Designing a minibinder against an HI0074 family protein

The target is a nucleotidyltransferase substrate binding protein of the HI0074 family.

Target sequence: MDYERLQQRIADYLKVLHQLERAARQSEDEFIRDSVIQRFKFSYELAWRMLKLRLEAEAIIATTPRQVLQEALQAGFIKDGNAWSQLQSHRNLTSHTYDQTLAQRVYHYIINQGLALFQQLAEAAKTWQTNIQ

Starting binder: SDEELAALEAEHDRLMAEARELKPKVKTLEDKKALGKVVHRIKGVWLQINSIKSLEAPDAGLPGSPPTDEDFDAHMKKEIPDVDVDEAFAARRQ

Structure prediction before any mutation:
Amino acid sequence: MDYERLQQRIADYLKVLHQLERAARQSEDEFIRDSVIQRFKFSYELAWRMLKLRLEAEAIIATTPRQVLQEALQAGFIKDGNAWSQLQSHRNLTSHTYDQTLAQRVYHYIINQGLALFQQLAEAAKTWQTNIQ
Amino acid sequence: SDEELAALEAEHDRLMAEARELKPKVKTLEDKKALGKVVHRIKGVWLQINSIKSLEAPDAGLPGSPPTDEDFDAHMKKEIPDVDVDEAFAARRQ
């Protein structure tokens, strides 16, 4: 396992999540919804790529986002498989958020449910950080 | 994909040109809101471009930090220094 690669992905994940959290604290309007949705998409990409490297540290190989999430659940790196499946479904809907009704639905899912999953993963990821000093 | 990234970069350039065209014509609150909408669209496209680039070179020693609001502000200051990003975004909320 490339230790420095994992540490870099953890740092990147925490940074993008911080940006999502900042956007989520602002009052909703059309532009805030777009910003939140874009940062949600990036947070999802970094989350599963970080989990992929974490699984590799346990000699577990997973190549797709779905497979990574399934293996991470089995390994105990994430909890609540139904919640993460719902998050993945909303990530897939983001390809169609030029539709304002769909954009509003995805935005509210992120604020009310999705953000908490990323925050729970962030707490786990902080325990995977090591002090190189 | 390369085609997706090329399309996003073309859209970014188009929106930058639109912002440059709108800026000297701003007179009213409605004009300020219109510029703010364009600047916000630039940010959305810029974020997508830089997120893709960050993910496509994860292990090459590339300084692939996730793009931040501060990175966007620096981008706009370099490319269109006469547009105040904070003012443009504030105007769209009124």
């Amino acid at each position: 396992m490339d230790y420095e690669r994992l540490q870099q992905r953890i740092a990147d994940y925490l940074k993008v999540l911080h940006q999502l959290e900042r956007a989520a604290r602002q009052s909703e309007d059309e532009f805030i919804r777009d910003s939140v949705i874009q940062r949600f998409k990036f947070s999802y990409e970094l989350a599963w790529r970080m989990l992929k490297l974490r699984l590799e540290a346990e000699a577990i190989i997973a190549t797709t986002p779905r497979q990574v999430l399934q293996e991470a659940l089995q390994a105990g790196f994430i909890k609540d498989g139904n919640a993460w499946s719902q998050l993945q479904s909303h990530r897939n809907l983001t390809s169609h958020t030029y539709d304002q009704t769909l954009a509003q639905r995805v935005y509210h899912y992120i604020i009310n449910q999705g953000l908490a999953l990323f925050q729970q993963l962030a707490e786990a990821a902080k325990t995977w950080q090591t002090n190189i000093q | 994909s390369d085609e997706e990234l090329a399309a996003l970069e073309a859209e970014h350039d188009r929106l930058m040109a639109e912002a440059r065209e709108l800026k000297p014509k701003v007179k009213t609150l409605e004009d300020k809101k219109a510029l703010g909408k364009v600047v916000h669209r630039i940010k959305g496209v810029w974020l997508q471009i830089n997120s893709i680039k960050s993910l496509e070179a994860p292990d090459a020693g590339l300084p692939g930090s996730p793009p931040t609001d501060e990175d966007f502000d620096a981008h706009m200051k370099k490319e269109i220094p006469d547009v105040d990003v904070d003012e443009a975004f504030a105007a769209r909320r009124q």

All structures here are computed, and each outcome comes from comparing predicted interfaces, not from measurement.

1. What happens when the binder takes S54M and L55Y in helix 2, along with D69Q in helix 3? The variant ranks lower, so the start remains the working design. Two side chains grow and a negative charge disappears, but neither binder is placed reliably on the target, so contacts cannot explain the result.

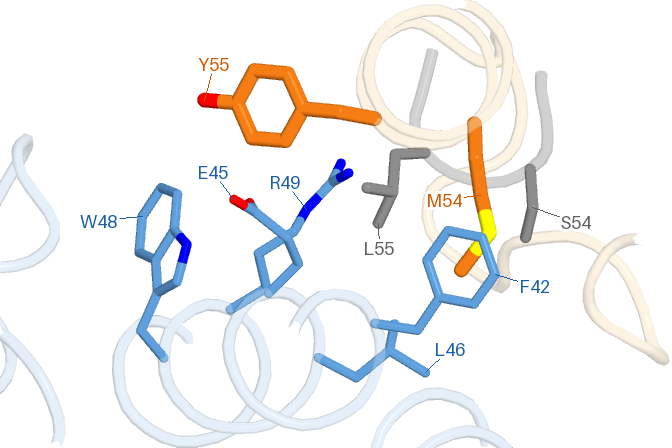
L55Y and S54M near target Phe42, Glu45, Leu46 and Arg49, with old side chains gray, new ones orange and target residues blue. Each close-up shows one of several predicted models, with close polar atoms joined by dashes; the discussion ignores those that don't recur across predictions.

2. How does S65Q, in a binder loop, fare? It is predicted to impair binding and is dropped. Glutamine is polar like serine and reaches farther, but with both complexes uncertain, no partner can be assigned to either.

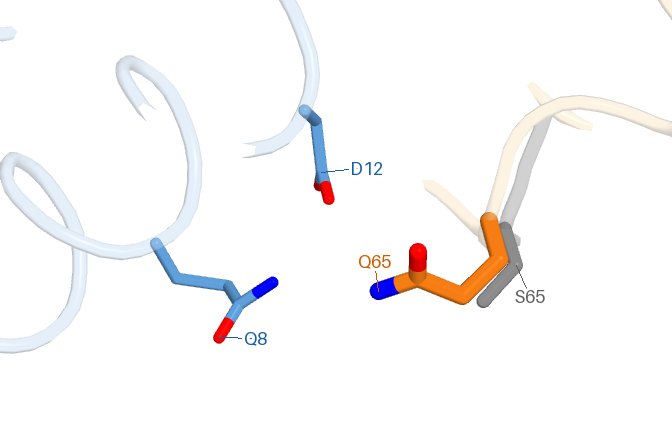
S65Q with target Gln8 and Asp12, the two binders superposed.

3. What does R92L do in helix 4? This substitution is expected to reduce affinity and is not kept. It trades a positive charge for a hydrophobic side chain, though the binding geometry is still too doubtful to say why that matters.

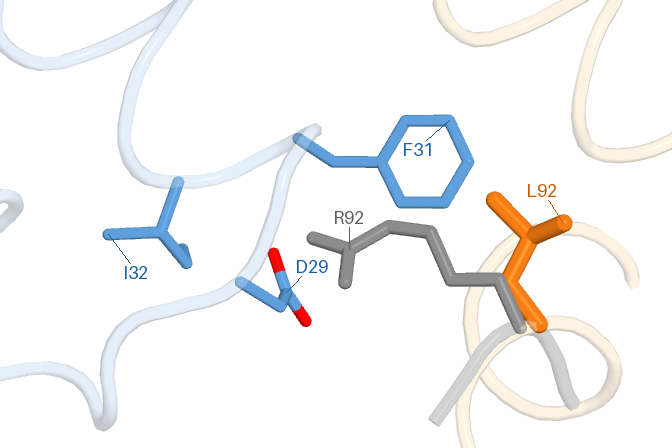
R92L with target Asp29, Phe31 and Ile32.

4. What if K37L and L55H in helix 2 accompany E70Y in helix 3? Together they rank lower, and the start stays. The binder loses two charges and exchanges a leucine for a polar ring, again without a dependable complex to interpret.

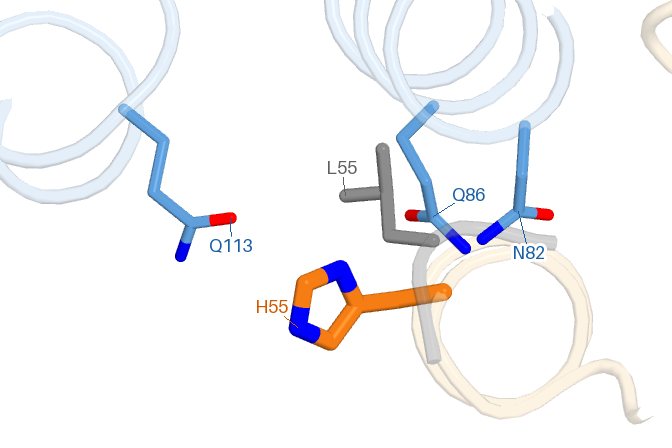
L55H with target Asn82, Gln86 and Gln113, the two binders superposed.

5. What follows from P58R in helix 2? The modelled interface improves greatly, and this variant becomes the working design. The binder now has a well-defined position, with its Arg58 lying against target Gln8 and forming a salt bridge to target Asp12. Arginine offers reach and positive charge that proline lacks. Removing proline may also steady the helix.

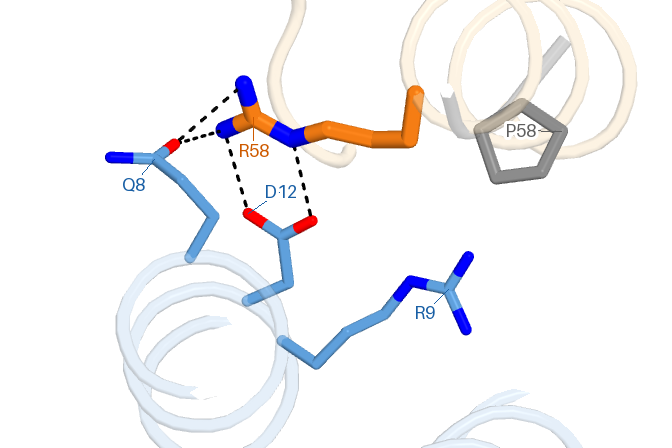
P58R with target Gln8, Arg9 and Asp12.

6. How does helix 4 respond to R92N? Predicted binding is essentially unchanged, and the working design keeps Arg92. The arginine touches target Asp29 and Phe31 and pairs with the aspartate's charge, whereas asparagine retains only the Phe31 contact. Binder His40 also loses its hydrogen bond to target Asp34, and binder Gly44 and Leu47 lose touch with target Gln38. The salt bridge at position 92 therefore seems dispensable.

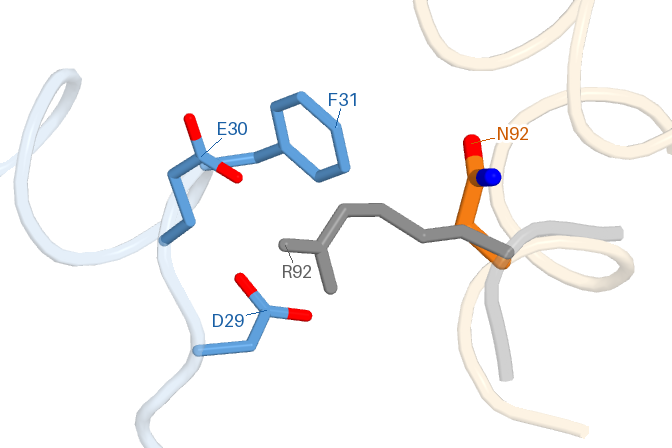
R92N with target Asp29, Glu30 and Phe31.

7. What does reversing a charge in helix 2 with R58E do? It is predicted to impair binding, so arginine stays. The glutamate forms a salt bridge and a backbone hydrogen bond with target Arg9, but sits close to the negative target Asp12, the arginine's former partner. Binder Asp59 meanwhile loses its own bridge to that Arg9, among other shifts. Repulsion and the lost pairings probably outweigh the new contacts.

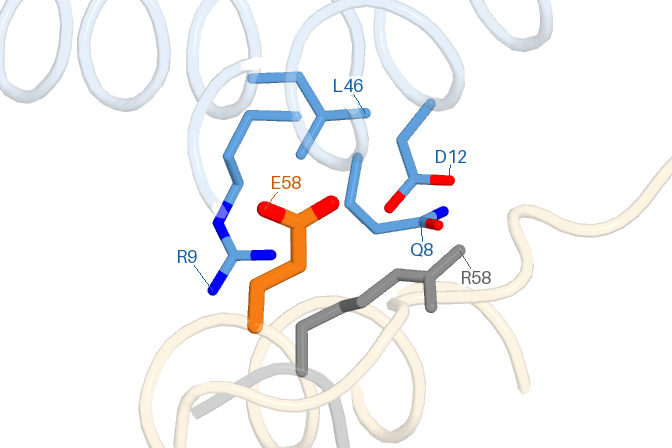
R58E with target Gln8, Arg9, Asp12 and Leu46.

8. Suppose E70F puts an aromatic ring in helix 3: what then? The variant ranks far lower and is discarded. Binder Glu70 makes a salt bridge with target Arg22, which phenylalanine cannot do, and the variant has no reliable placement. That charge pair likely helps position the binder at this stage.

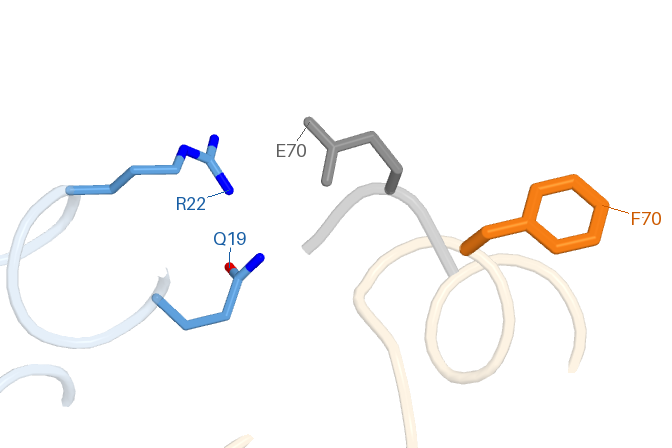
E70F with target Gln19 and Arg22.

9. What about D69H, one position earlier in helix 3? It is expected to reduce affinity sharply and is left behind. Binder Asp69 has a backbone hydrogen bond with target Gln19 and a salt bridge to target Arg39. With histidine, which is bulkier and mostly neutral, the complex becomes uncertain. Either size or charge could be responsible.

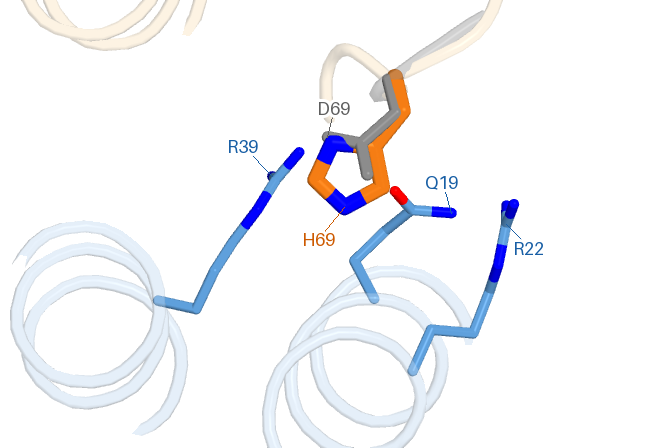
D69H with target Gln19, Arg22 and Arg39, the two binders superposed.

10. How does the same position take D69Q on its own? The modelled interface deteriorates severely, and the binder keeps Asp69. Glutamine can form hydrogen bonds but has no negative charge to offer target Arg39, and again no dependable arrangement emerges. Two different replacements now suggest that the carboxylate matters.

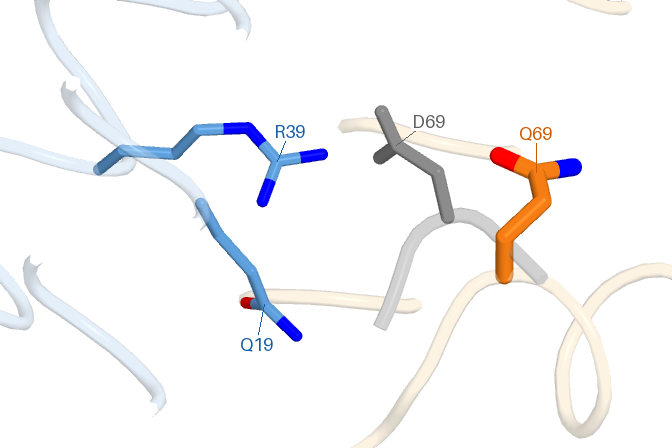
D69Q with target Gln19 and Arg39.

11. What comes of H40L in helix 2 with R92Y and R93I in helix 4? The set is predicted to impair binding greatly and is not adopted. In the working design, His40 rests against target Phe31 and hydrogen-bonds to target Asp34, while both arginines pair with target Asp29. The replacements cannot reproduce those polar links, and the binder's position becomes doubtful. No single substitution can be blamed.

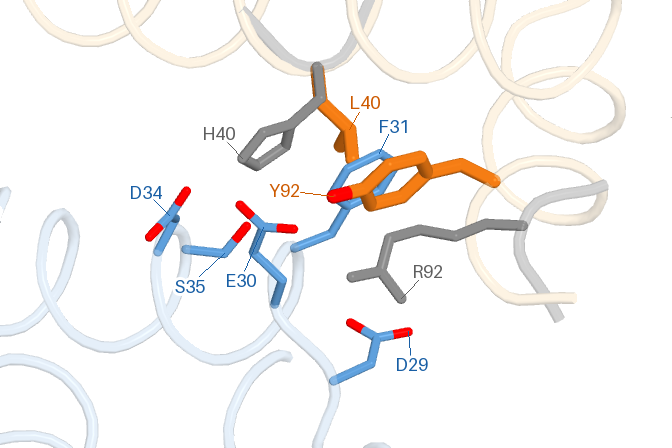
R92Y and H40L with target Asp29, Phe31 and Asp34, the two binders superposed.

12. Where do G44Q and D59Y in helix 2, plus T68Q in the loop, leave the binder? It ranks far lower, so the working design stands. Beforehand, binder Gly44 shares a backbone hydrogen bond with target Gln38, binder Asp59 bridges to target Arg9, and binder Thr68 lies against target Lys15 and Gln19. Afterward, no contacts can be trusted. Lost charge or added bulk may be the cause, but this round cannot separate them.

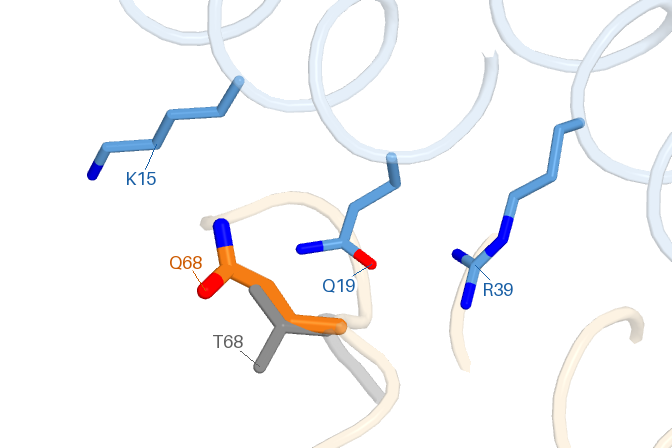
T68Q with target Lys15, Gln19 and Arg39.

13. What does G44M alone do in helix 2? It is expected to enhance affinity and joins the working design. The backbone hydrogen bond to target Gln38 survives, and methionine adds packing against target Asp34 and Ser35. Binder Arg93 also settles against target Asp29, while binder Leu47 leaves target Gln38. A flexible, nonpolar side chain plausibly fills space that glycine leaves empty, and it also favors a helix more than glycine does.

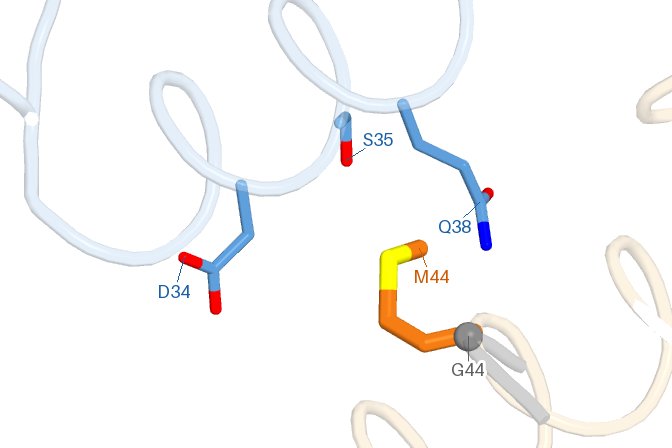
G44M with target Asp34, Ser35 and Gln38.

14. What happens when D69E lengthens an acid in helix 3? The modelled interface deteriorates, and aspartate is retained. Glutamate keeps the backbone hydrogen bond with target Gln19, but its salt bridge goes to target Arg22 instead of Arg39. The penalty is smaller than with histidine or glutamine, suggesting that charge helps here and that aspartate's shorter reach selects the more useful partner.

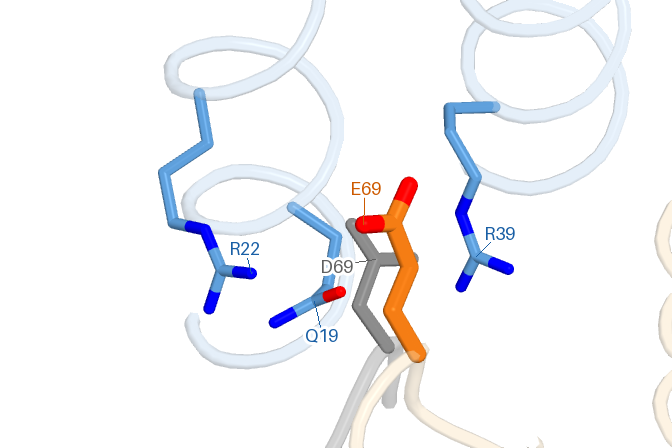
D69E with target Gln19, Arg22 and Arg39.

15. How do H40R and M44N in helix 2 combine with G61D in the loop? They are predicted to impair binding, and none is kept. Binder Arg40 still touches target Phe31 but lacks histidine's hydrogen bond to target Asp34. Binder Asn44 bonds to that aspartate and to the Phe31 backbone, giving up methionine's contacts with target Ser35 and Gln38. Binder Asp61 reaches target Arg5, where glycine has no steady partner, while binder Arg93 loses target Asp29. The new polar links apparently do not repay these losses.

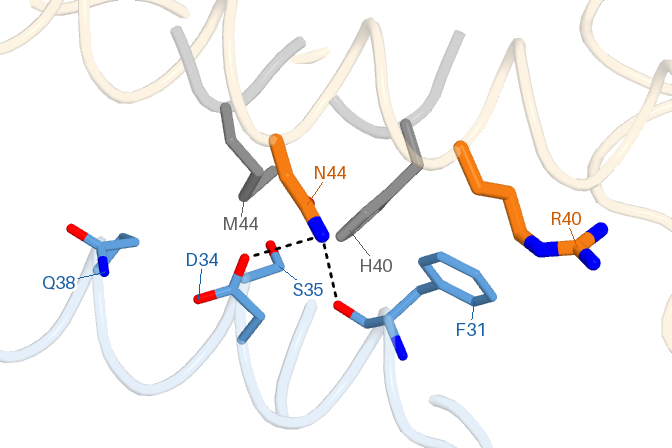
M44N and H40R with target Phe31, Asp34, Ser35 and Gln38.

16. What is the effect of L47N and S51F in helix 2 with R92L in helix 4? The modelled interface improves, and all three enter the working design. Binder position 47 exchanges packing against target Arg39 for a hydrogen bond to target Gln38 and contact with target Phe42. Where binder Ser51 meets only that Phe42, Phe51 also covers target Glu45 and Leu46, although binder Leu55 and Pro66 cease to touch the target ring. Binder Leu92 keeps target Phe31, by now the arginine's only contact. Wider hydrophobic burial is a plausible reason, but the individual contributions are unresolved.

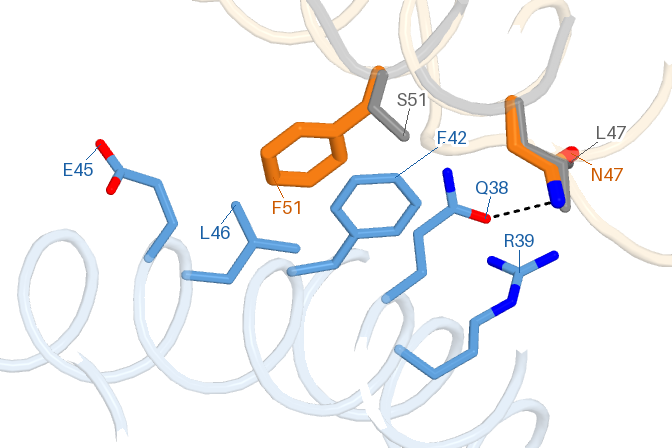
S51F and L47N with target Gln38, Arg39, Phe42, Glu45 and Leu46.

17. How does the loop take P66K? This substitution is expected to reduce affinity greatly, so proline stays. Binder Pro66 nestles against target Asp12, Lys15 and Val16. Lysine keeps these neighbors, reaches target Leu46 and adds a salt bridge to the aspartate, so the contacts do not explain the decline. Perhaps proline's rigidity holds the loop in a useful shape.

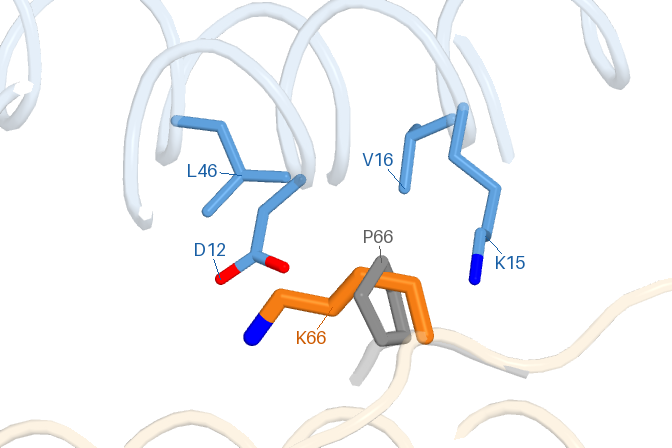
P66K with target Asp12, Lys15, Val16 and Leu46.

18. What results from L55P and R58M in helix 2 with E70Y in helix 3? The variant ranks lower and is set aside. In the working design, Leu55 leans on target Arg49, Arg58 engages target Gln8, Arg9 and Asp12, and Glu70 pairs with target Arg22. None of their replacements holds a steady contact, and proline may distort the helix. Binder Asp69 picks up target Arg22, which might be one reason this round costs less than E70F.

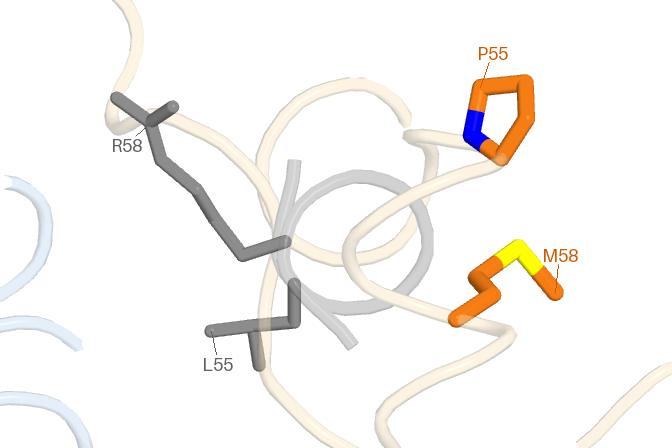
R58M and L55P with the two binders superposed and no target residues drawn.

The best design overall comes from round 16. It carries G44M, L47N, S51F, P58R and R92L, ranks far higher than the start, and has a confidently predicted interface.

Final binder: SDEELAALEAEHDRLMAEARELKPKVKTLEDKKALGKVVHRIKMVWNQINFIKSLEARDAGLPGSPPTDEDFDAHMKKEIPDVDVDEAFAALRQ

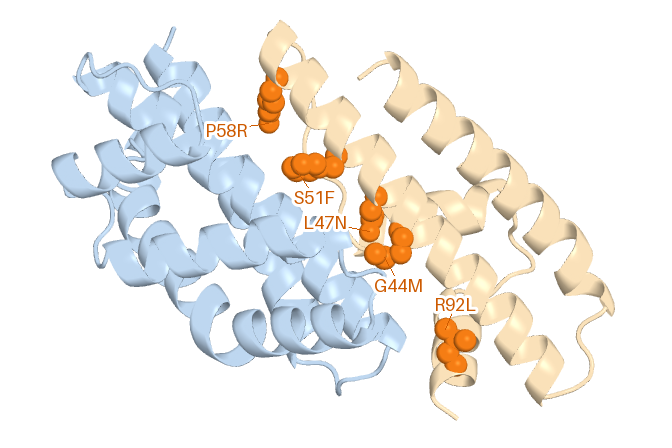
The final complex, with the target pale blue, the binder pale orange and side chains that differ from the start as orange spheres.

What, then, does this target want from a binder? Along helix 2, the predictions favor arginine at 58, facing target Asp12, and methionine at 44, spanning target Asp34, Ser35 and Gln38. With support only from combined substitutions, they also favor histidine at 40 for target Asp34, a small amide at 47 for target Gln38, and an aromatic ring at 51 over target Phe42 and Leu46.

Beyond that helix, they favor proline at binder position 66 and acids facing the target's arginines: binder Asp69 for Arg39 and binder Glu70 for Arg22. In helix 4, Arg93 pairs with target Asp29, while position 92 can reach target Phe31 with several different side chains. The predictions argue against proline or an acid at 58, lysine at 66, neutral replacements at 69 or 70, and even a longer acid at 69. An added salt bridge is not in itself a reason to expect tighter binding.